# Side-chain swaps in a minibinder against a Roseobacteraceae monooxygenase

How can a small helical protein hold a surface that is part greasy and part charged? This site on an antibiotic biosynthesis monooxygenase from Roseobacteraceae mixes aromatic rings, lysines, glutamates and exposed backbone. Burying the rings can favor binding, but polar groups that lose their water need new partners.

Target sequence: MILEIVRITVKEGTGDAFVQAMDEAMPLFKATEGCHGIEVLRSFEHPRHYFCLVKWDDVEAHTEKFQKSPDYKKLFNLIGATIEGEIETSHCEFLLRST

Starting binder, 84 residues: DEERYSINDLIYIIFDYEDQAEELAKNGDDVEELLKEIDRLYDAKIKAQLASAAGDPEKRRKYIEEFLKLEKKIDEAIERLRAQ

Predicted complex (target, then binder):
Amino acid sequence: MILEIVRITVKEGTGDAFVQAMDEAMPLFKATEGCHGIEVLRSFEHPRHYFCLVKWDDVEAHTEKFQKSPDYKKLFNLIGATIEGEIETSHCEFLLRST
Amino acid sequence: DEERYSINDLIYIIFDYEDQAEELAKNGDDVEELLKEIDRLYDAKIKAQLASAAGDPEKRRKYIEEFLKLEKKIDEAIERLRAQ
């Protein structure tokens, strides 16, 4: 299991629209084989910065299964108008956890 | 040139080719090879995205260049299908 961490900058004034679009998009992630959940966060320091945290079986569940699916296009239809600039992605290994 | 393209730009290019392939298929064309080439576009985009995540501008440039070469091949394939 790995964590995808995505930083997305939204256009000024579109934060609520982005959150609403991501709320509509959550089922697309949860329906993908190898997805174990998604969380959407907003930065306090940079109010137009949002973070998407997605748990996958592996990197290929994100890239080969989700990104190559029709649901990827549906995601971008929902959020594309709100995004400013490049989406920054990292895939991370879980090393330490506290339950 | 390769440095002009964002990863987001590549995503929308792929979506446009998928729309064209769907249109050709509805008109009765055999799009099997075209869809395989579009899968190669996805592969190049994913590799560029991962190279960007790794902070590797040389690999990012390599895979964007590969994407652009595939784009030319796909444009020619679409042109041939439409000329039939």

All structures and binding effects described here were computed, and none was measured.

At the start, binder helix 1 laid I11 and F15 against the target's helical Y72 and F76, while binder D19 paired with target K73. Binder helix 2 ran past target T63, Q67 and K68, and R60 in binder helix 3 reached the target's loop residue E86. Each round was built on, and compared with, the best design so far, called the baseline.

## Round 1: D to Y at position 39, A to S at position 53

These helix 2 swaps were predicted to impair binding and were dropped. Binder D39 had formed a salt bridge with target K68, which the neutral tyrosine only grazed. At binder position 53, serine turned a faint contact with target T89 into a hydrogen bond to its backbone. That bond came with no net benefit, though neither swap could be blamed individually.

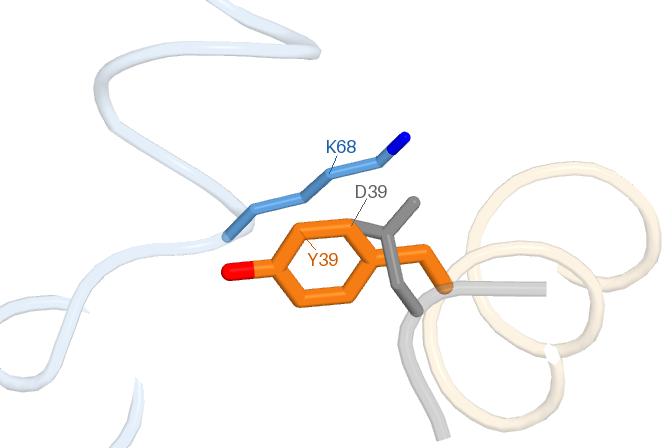
D to Y at position 39 beside target K68, with the old side chain gray, the new one orange and the target's residues blue. Only one of the repeated predictions is pictured each time, with dashes for its possible hydrogen bonds; some don't hold up in repeat predictions, and the text doesn't count them.

## Round 2: I to L at position 11, F to L at position 15

Together, the two helix 1 leucines were expected to reduce affinity sharply, and the baseline stood. Binder I11 and F15 had both rested on target Y72 and F76, with F15 also against K73. The variant could not be placed reliably on the target. Leucine is hydrophobic too, but it branches differently from isoleucine and lacks phenylalanine's flat face, so shape may have mattered at either position.

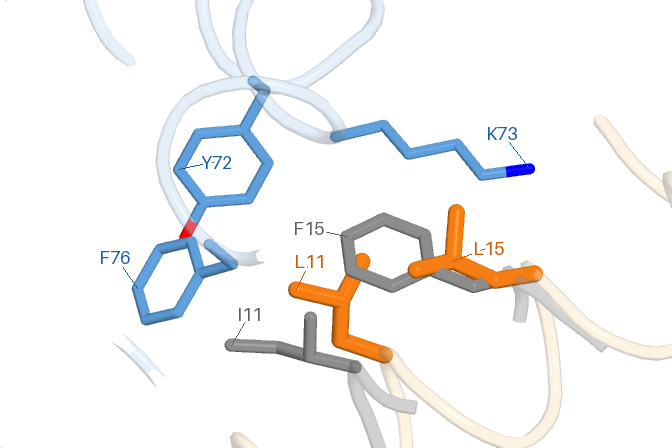
I to L at position 11 and F to L at position 15, with target Y72, K73 and F76.

## Round 3: I to M at position 7, Y to F at position 12, I to V at position 46

This trio was predicted to be damaging and was set aside. In binder helix 1, M7 made a backbone hydrogen bond to target E86, where I7 had packed, and F12 settled against target F76, which Y12 had only brushed. In helix 2, the smaller V46 still met target T63. Binder N8, however, lost its hydrogen bond to the backbone of target G85. These mixed changes singled out no cause.

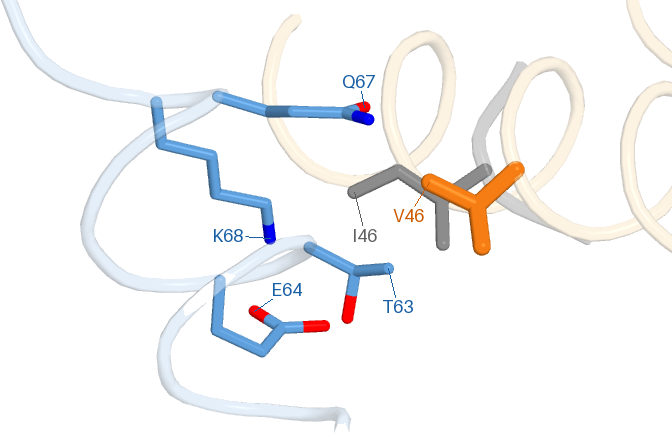
I to V at position 46, with target T63, E64, Q67 and K68.

## Round 4: I to Y at position 46, R to K at position 60

The prediction for this pair was impaired binding, so neither was kept. Binder Y46 retained isoleucine's contact with target T63 and extended to H91, while K60 preserved the salt bridge to target E86. Binder D39 and Y42 added packing on target K68 and Y72, respectively, but D39 neared the like-charged target E64, and binder Q49 lost its hydrogen bond to target Q67. The bulky ring may have shifted helix 2.

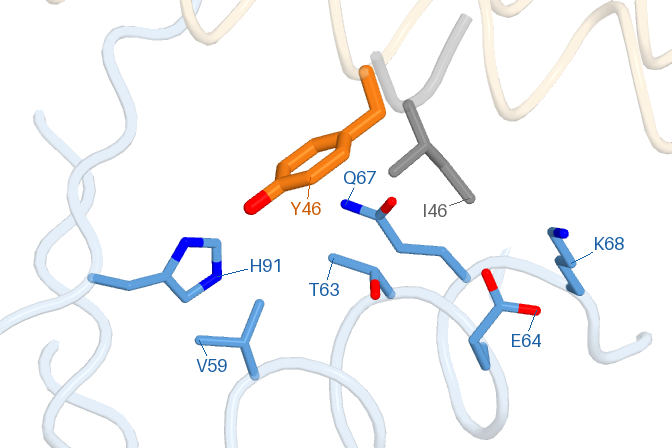
I to Y at position 46, with target V59, T63, E64, Q67, K68 and H91.

## Round 5: F to R at position 15

Arginine here was predicted to be severely damaging and was discarded. With the binder's ring gone from target Y72, K73 and F76, no dependable bound arrangement emerged. A positive charge plausibly suits neither the aromatic patch nor its lysine. Since round 2 also removed F15, the ring itself looked important.

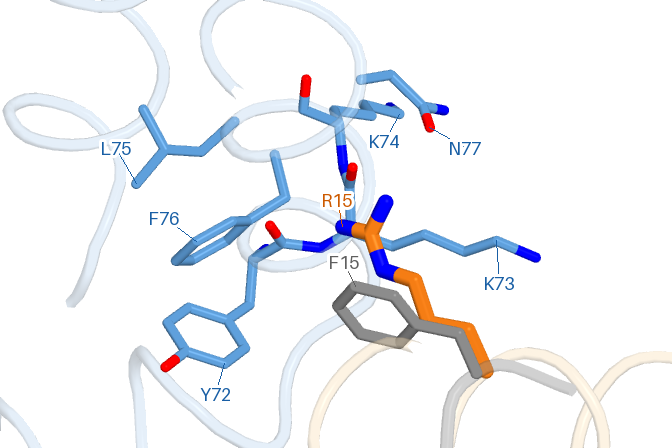
F to R at position 15, overlaid on the earlier design's pose, with target residues Y72 through N77.

## Round 6: N to F at position 8

This helix 1 swap was predicted to be tolerated without a gain, so the baseline remained. Binder N8 had hydrogen-bonded to the backbone of target G85. F8 instead nestled against target F76, G80, I83 and I87, and binder Y12 gained packing on F76 and a hydrogen bond to its backbone. The added burial may merely have offset the lost bond and the cost of fitting a large ring.

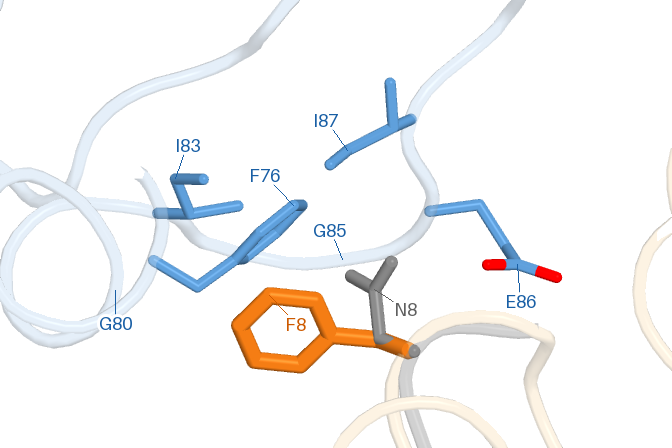
N to F at position 8, with target F76, G80, I83, G85, E86 and I87.

## Round 7: I to K at position 7, K to G at position 45

A large drop in affinity was expected from this combination, which went no further. Binder I7 had leaned on target E86, and binder K45 had hydrogen-bonded to target Q67 and Y72. The variant's position on the target was uncertain, so no new contacts could be trusted. Glycine removes those side-chain bonds and tends to destabilize helices, but K7 may also have contributed.

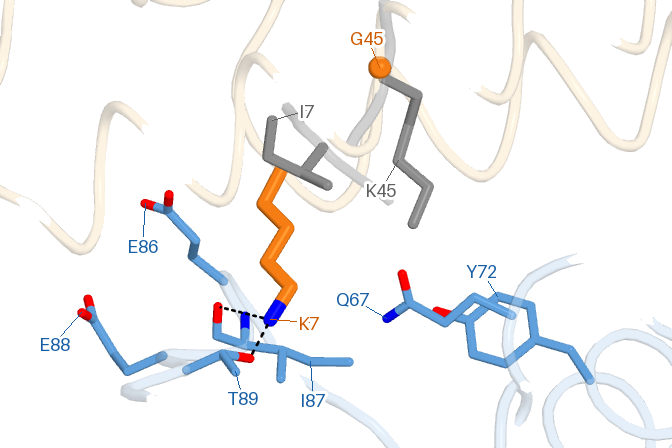
I to K at position 7 and K to G at position 45, with target Q67, Y72 and E86 through T89.

## Round 8: D to N at position 39

Predicted affinity was essentially unchanged, and the aspartate stayed. Binder N39, similar in size but neutral, replaced the salt bridge to target K68 with a hydrogen bond. A negative charge appeared dispensable here.

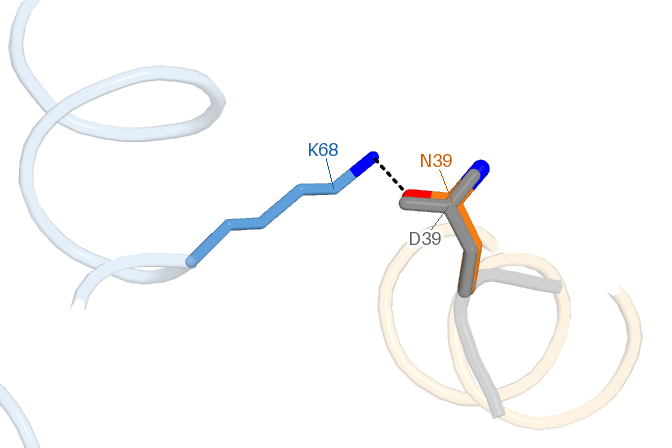
D to N at position 39, beside target K68.

## Round 9: D to Q at position 39

Glutamine was predicted to be tolerated, with no advantage, and was not adopted. Binder Q39 gave up the salt bridge and scarcely reached target K68, perhaps cheaply because binder D43 also paired with that lysine in the baseline. The lost bridge alone was therefore an unlikely explanation for round 1.

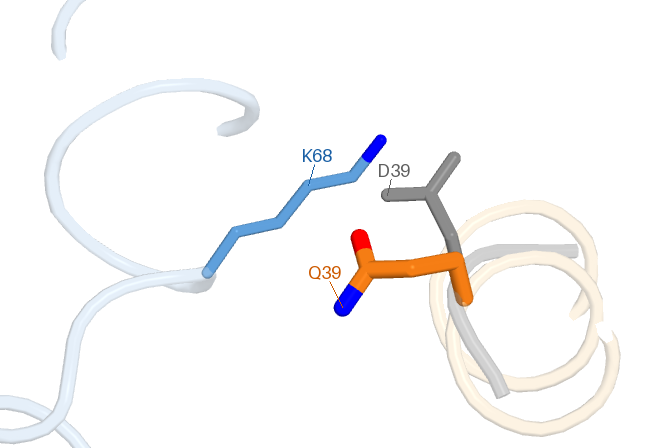
D to Q at position 39, beside target K68.

## Round 10: L to I at position 50

This helix 2 swap was expected to leave affinity about the same, and leucine was retained. Binder L50 had skimmed target V59 and H91, whereas I50 made no lasting contact. The shifts around binder D39, Y42 and Q49 seen in round 4 recurred, so they probably did not account for that earlier setback.

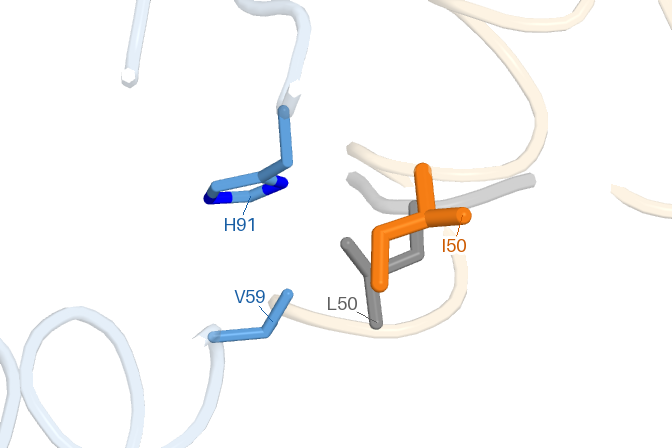
L to I at position 50, with target V59 and H91.

## Round 11: N to S at position 8, I to L at position 11, Y to H at position 42

These swaps were predicted to improve binding, and all entered the baseline. Binder S8 packed against target F76 in place of asparagine's bond to target G85, and binder Y12 also closed onto F76. Binder L11 kept its hold on target Y72 and F76. In helix 2, H42 lay against target K68 as tyrosine had, while binder K45 lost its bond to target Y72.

A smaller residue 8 may have let helix 1 sit more snugly, but the credit belonged to the set. The presence of L11 here also pointed to the loss of F15 as the likelier problem in round 2.

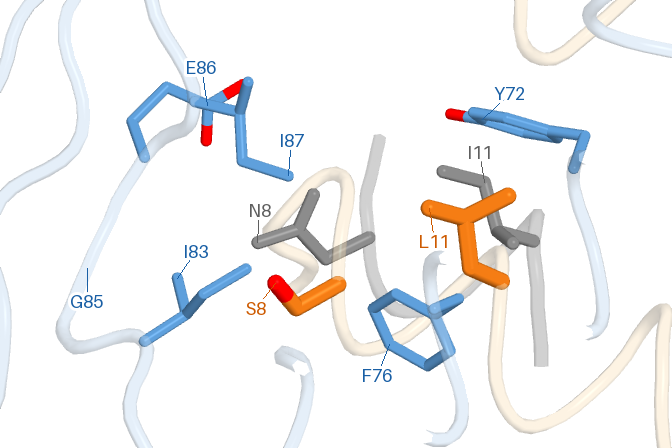
N to S at position 8 and I to L at position 11, with target Y72, F76, I83, G85, E86 and I87.

## Round 12: I to V at position 7, E to N at position 18, K to E at position 45

This set was expected to reduce affinity and was abandoned. Binder V7 stayed marginal near target E86 and I87, and N18 in helix 1 lost glutamate's faint contact with target K73. Binder E45 gave up lysine's hydrogen bond to target Q67, and binder Q49 lost its bond to target T89. Meanwhile, binder H42 bonded to the backbone of target Q67, and I46 gained packing on target K68. Glutamate cannot donate a side-chain hydrogen bond as lysine does, a plausible but unisolated cause.

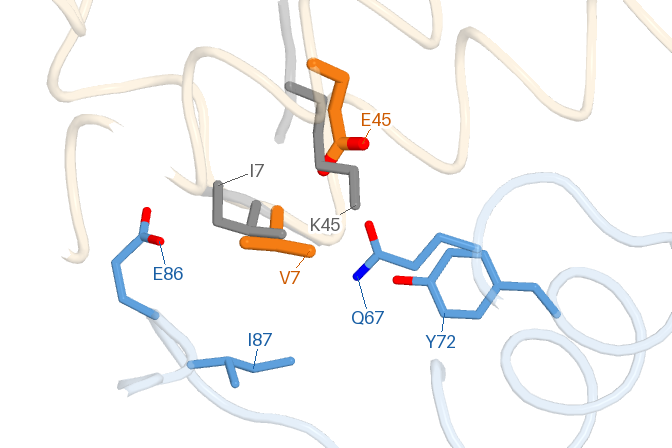
I to V at position 7 and K to E at position 45, with target Q67, Y72, E86 and I87.

## Round 13: S to T at position 6

Threonine was predicted to be advantageous and joined the baseline. In the binder loop before helix 1, both old and new residues only lightly touched target G85 and E86. The contacts did not explain the gain, although the extra methyl group might have steadied the loop.

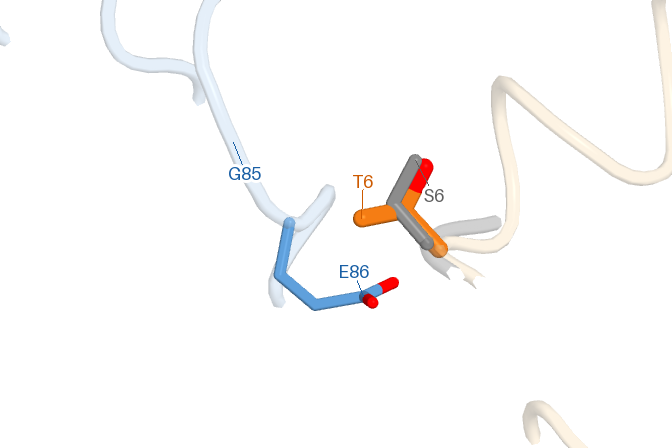
S to T at position 6, with target G85 and E86.

## Round 14: S to I at position 52, A to G at position 53

This helix 2 pair was expected to enhance affinity and was carried forward. Binder S52 had lacked a stable partner, but I52 packed against target E86, whose side chain has a nonpolar stem. G53, like alanine, just brushed target T89. Binder T6 gained packing on E86, while binder I7 lost its packing there and R60 its salt bridge. Binder Q49 traded its hydrogen bond with target T89 for packing. Added bulk beside a smaller neighbor may have improved the fit.

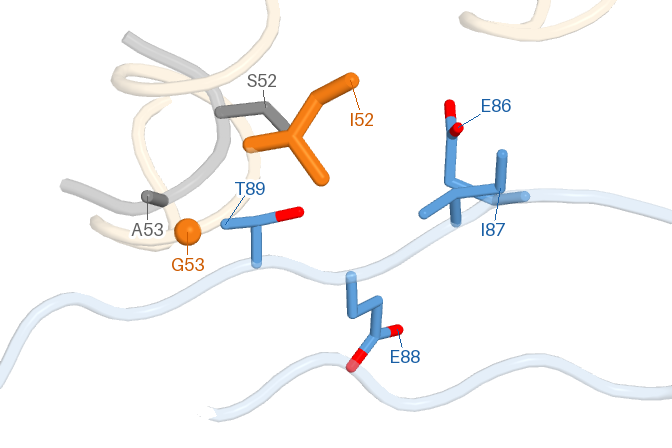
S to I at position 52 and A to G at position 53, with target E86 through T89.

## Round 15: R to K at position 60

No appreciable change in binding was predicted, so arginine remained. Binder K60 restored the salt bridge to target E86, which R60 now hardly reached. The pairing may only have repaid the cost of displacing water. This result also made Y46 the stronger suspect in round 4, albeit on a different baseline.

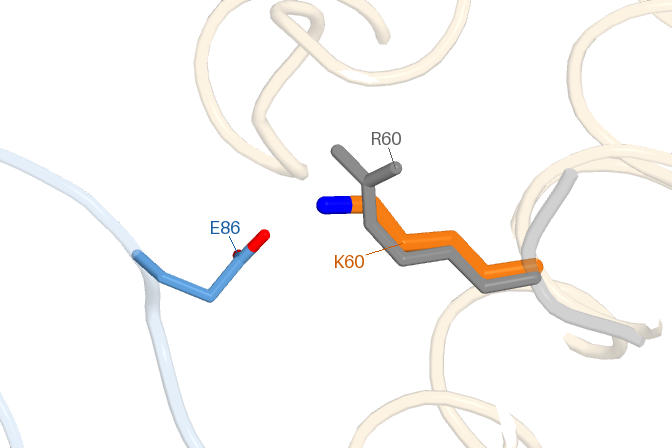
R to K at position 60, beside target E86.

## Round 16: I to N at position 52, R to K at position 60

The pair was predicted to be tolerated but no better, and the baseline held. Binder N52 still packed on target E86 and added a hydrogen bond to target E88. Binder K60 again bridged to E86, and I7 regained packing there. With K60 present, at least, position 52 did not need to be hydrophobic.

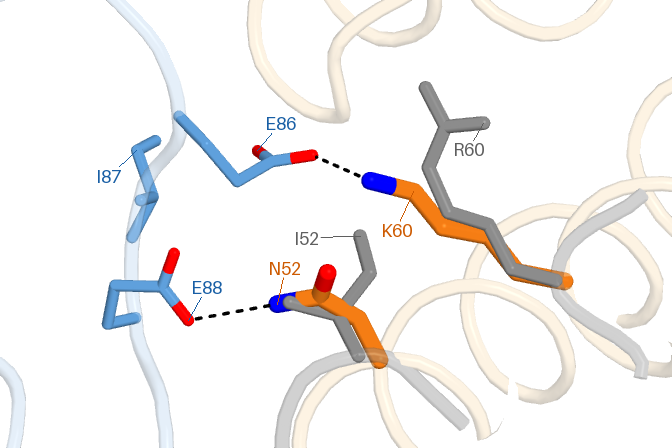
I to N at position 52 and R to K at position 60, with target E86, I87 and E88.

## What the target wants from a binder

The round 14 design was the best overall, with a confidently modelled interface and far better predicted binding than the start. It carried T6, S8, L11, H42, I52 and G53.

Final binder: DEERYTISDLLYIIFDYEDQAEELAKNGDDVEELLKEIDRLHDAKIKAQLAIGAGDPEKRRKYIEEFLKLEKKIDEAIERLRAQ

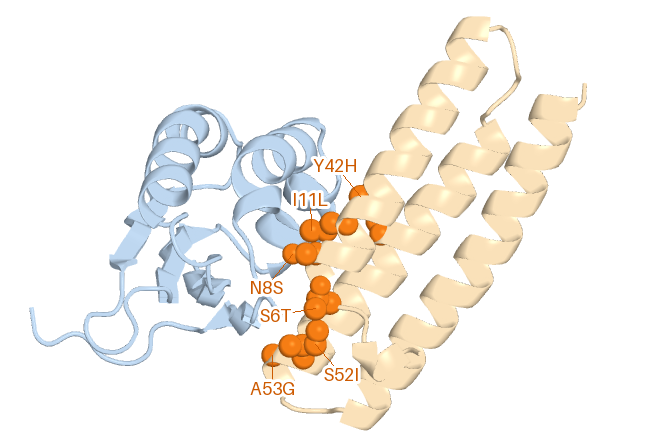
The whole final complex, with the target pale blue, the binder pale orange and side chains that differ from the start as orange spheres.

The predictions favored covering target Y72 and F76 with binder F15 and an aliphatic residue at 11, flanked by S8 and Y12. Along the target's G85 to T89 stretch, they favored binder T6 and a residue at 52 able to pack on E86, either isoleucine or asparagine, in designs that also carried G53.

The favored design also used binder K45 and Q49 to hydrogen-bond with target Q67, and I46 to pack on target T63. Binder D19 paired with target K73, and H42 and D43 met target K68, although neither aspartate's role was tested.

The predictions argued most clearly against replacing binder F15. They also cautioned against changing binder I7, K45 or I46, though those were only altered alongside other swaps. Neither the salt bridge at binder position 39 nor the one at 60 appeared essential, and extra contacts alone did not ensure better predicted binding.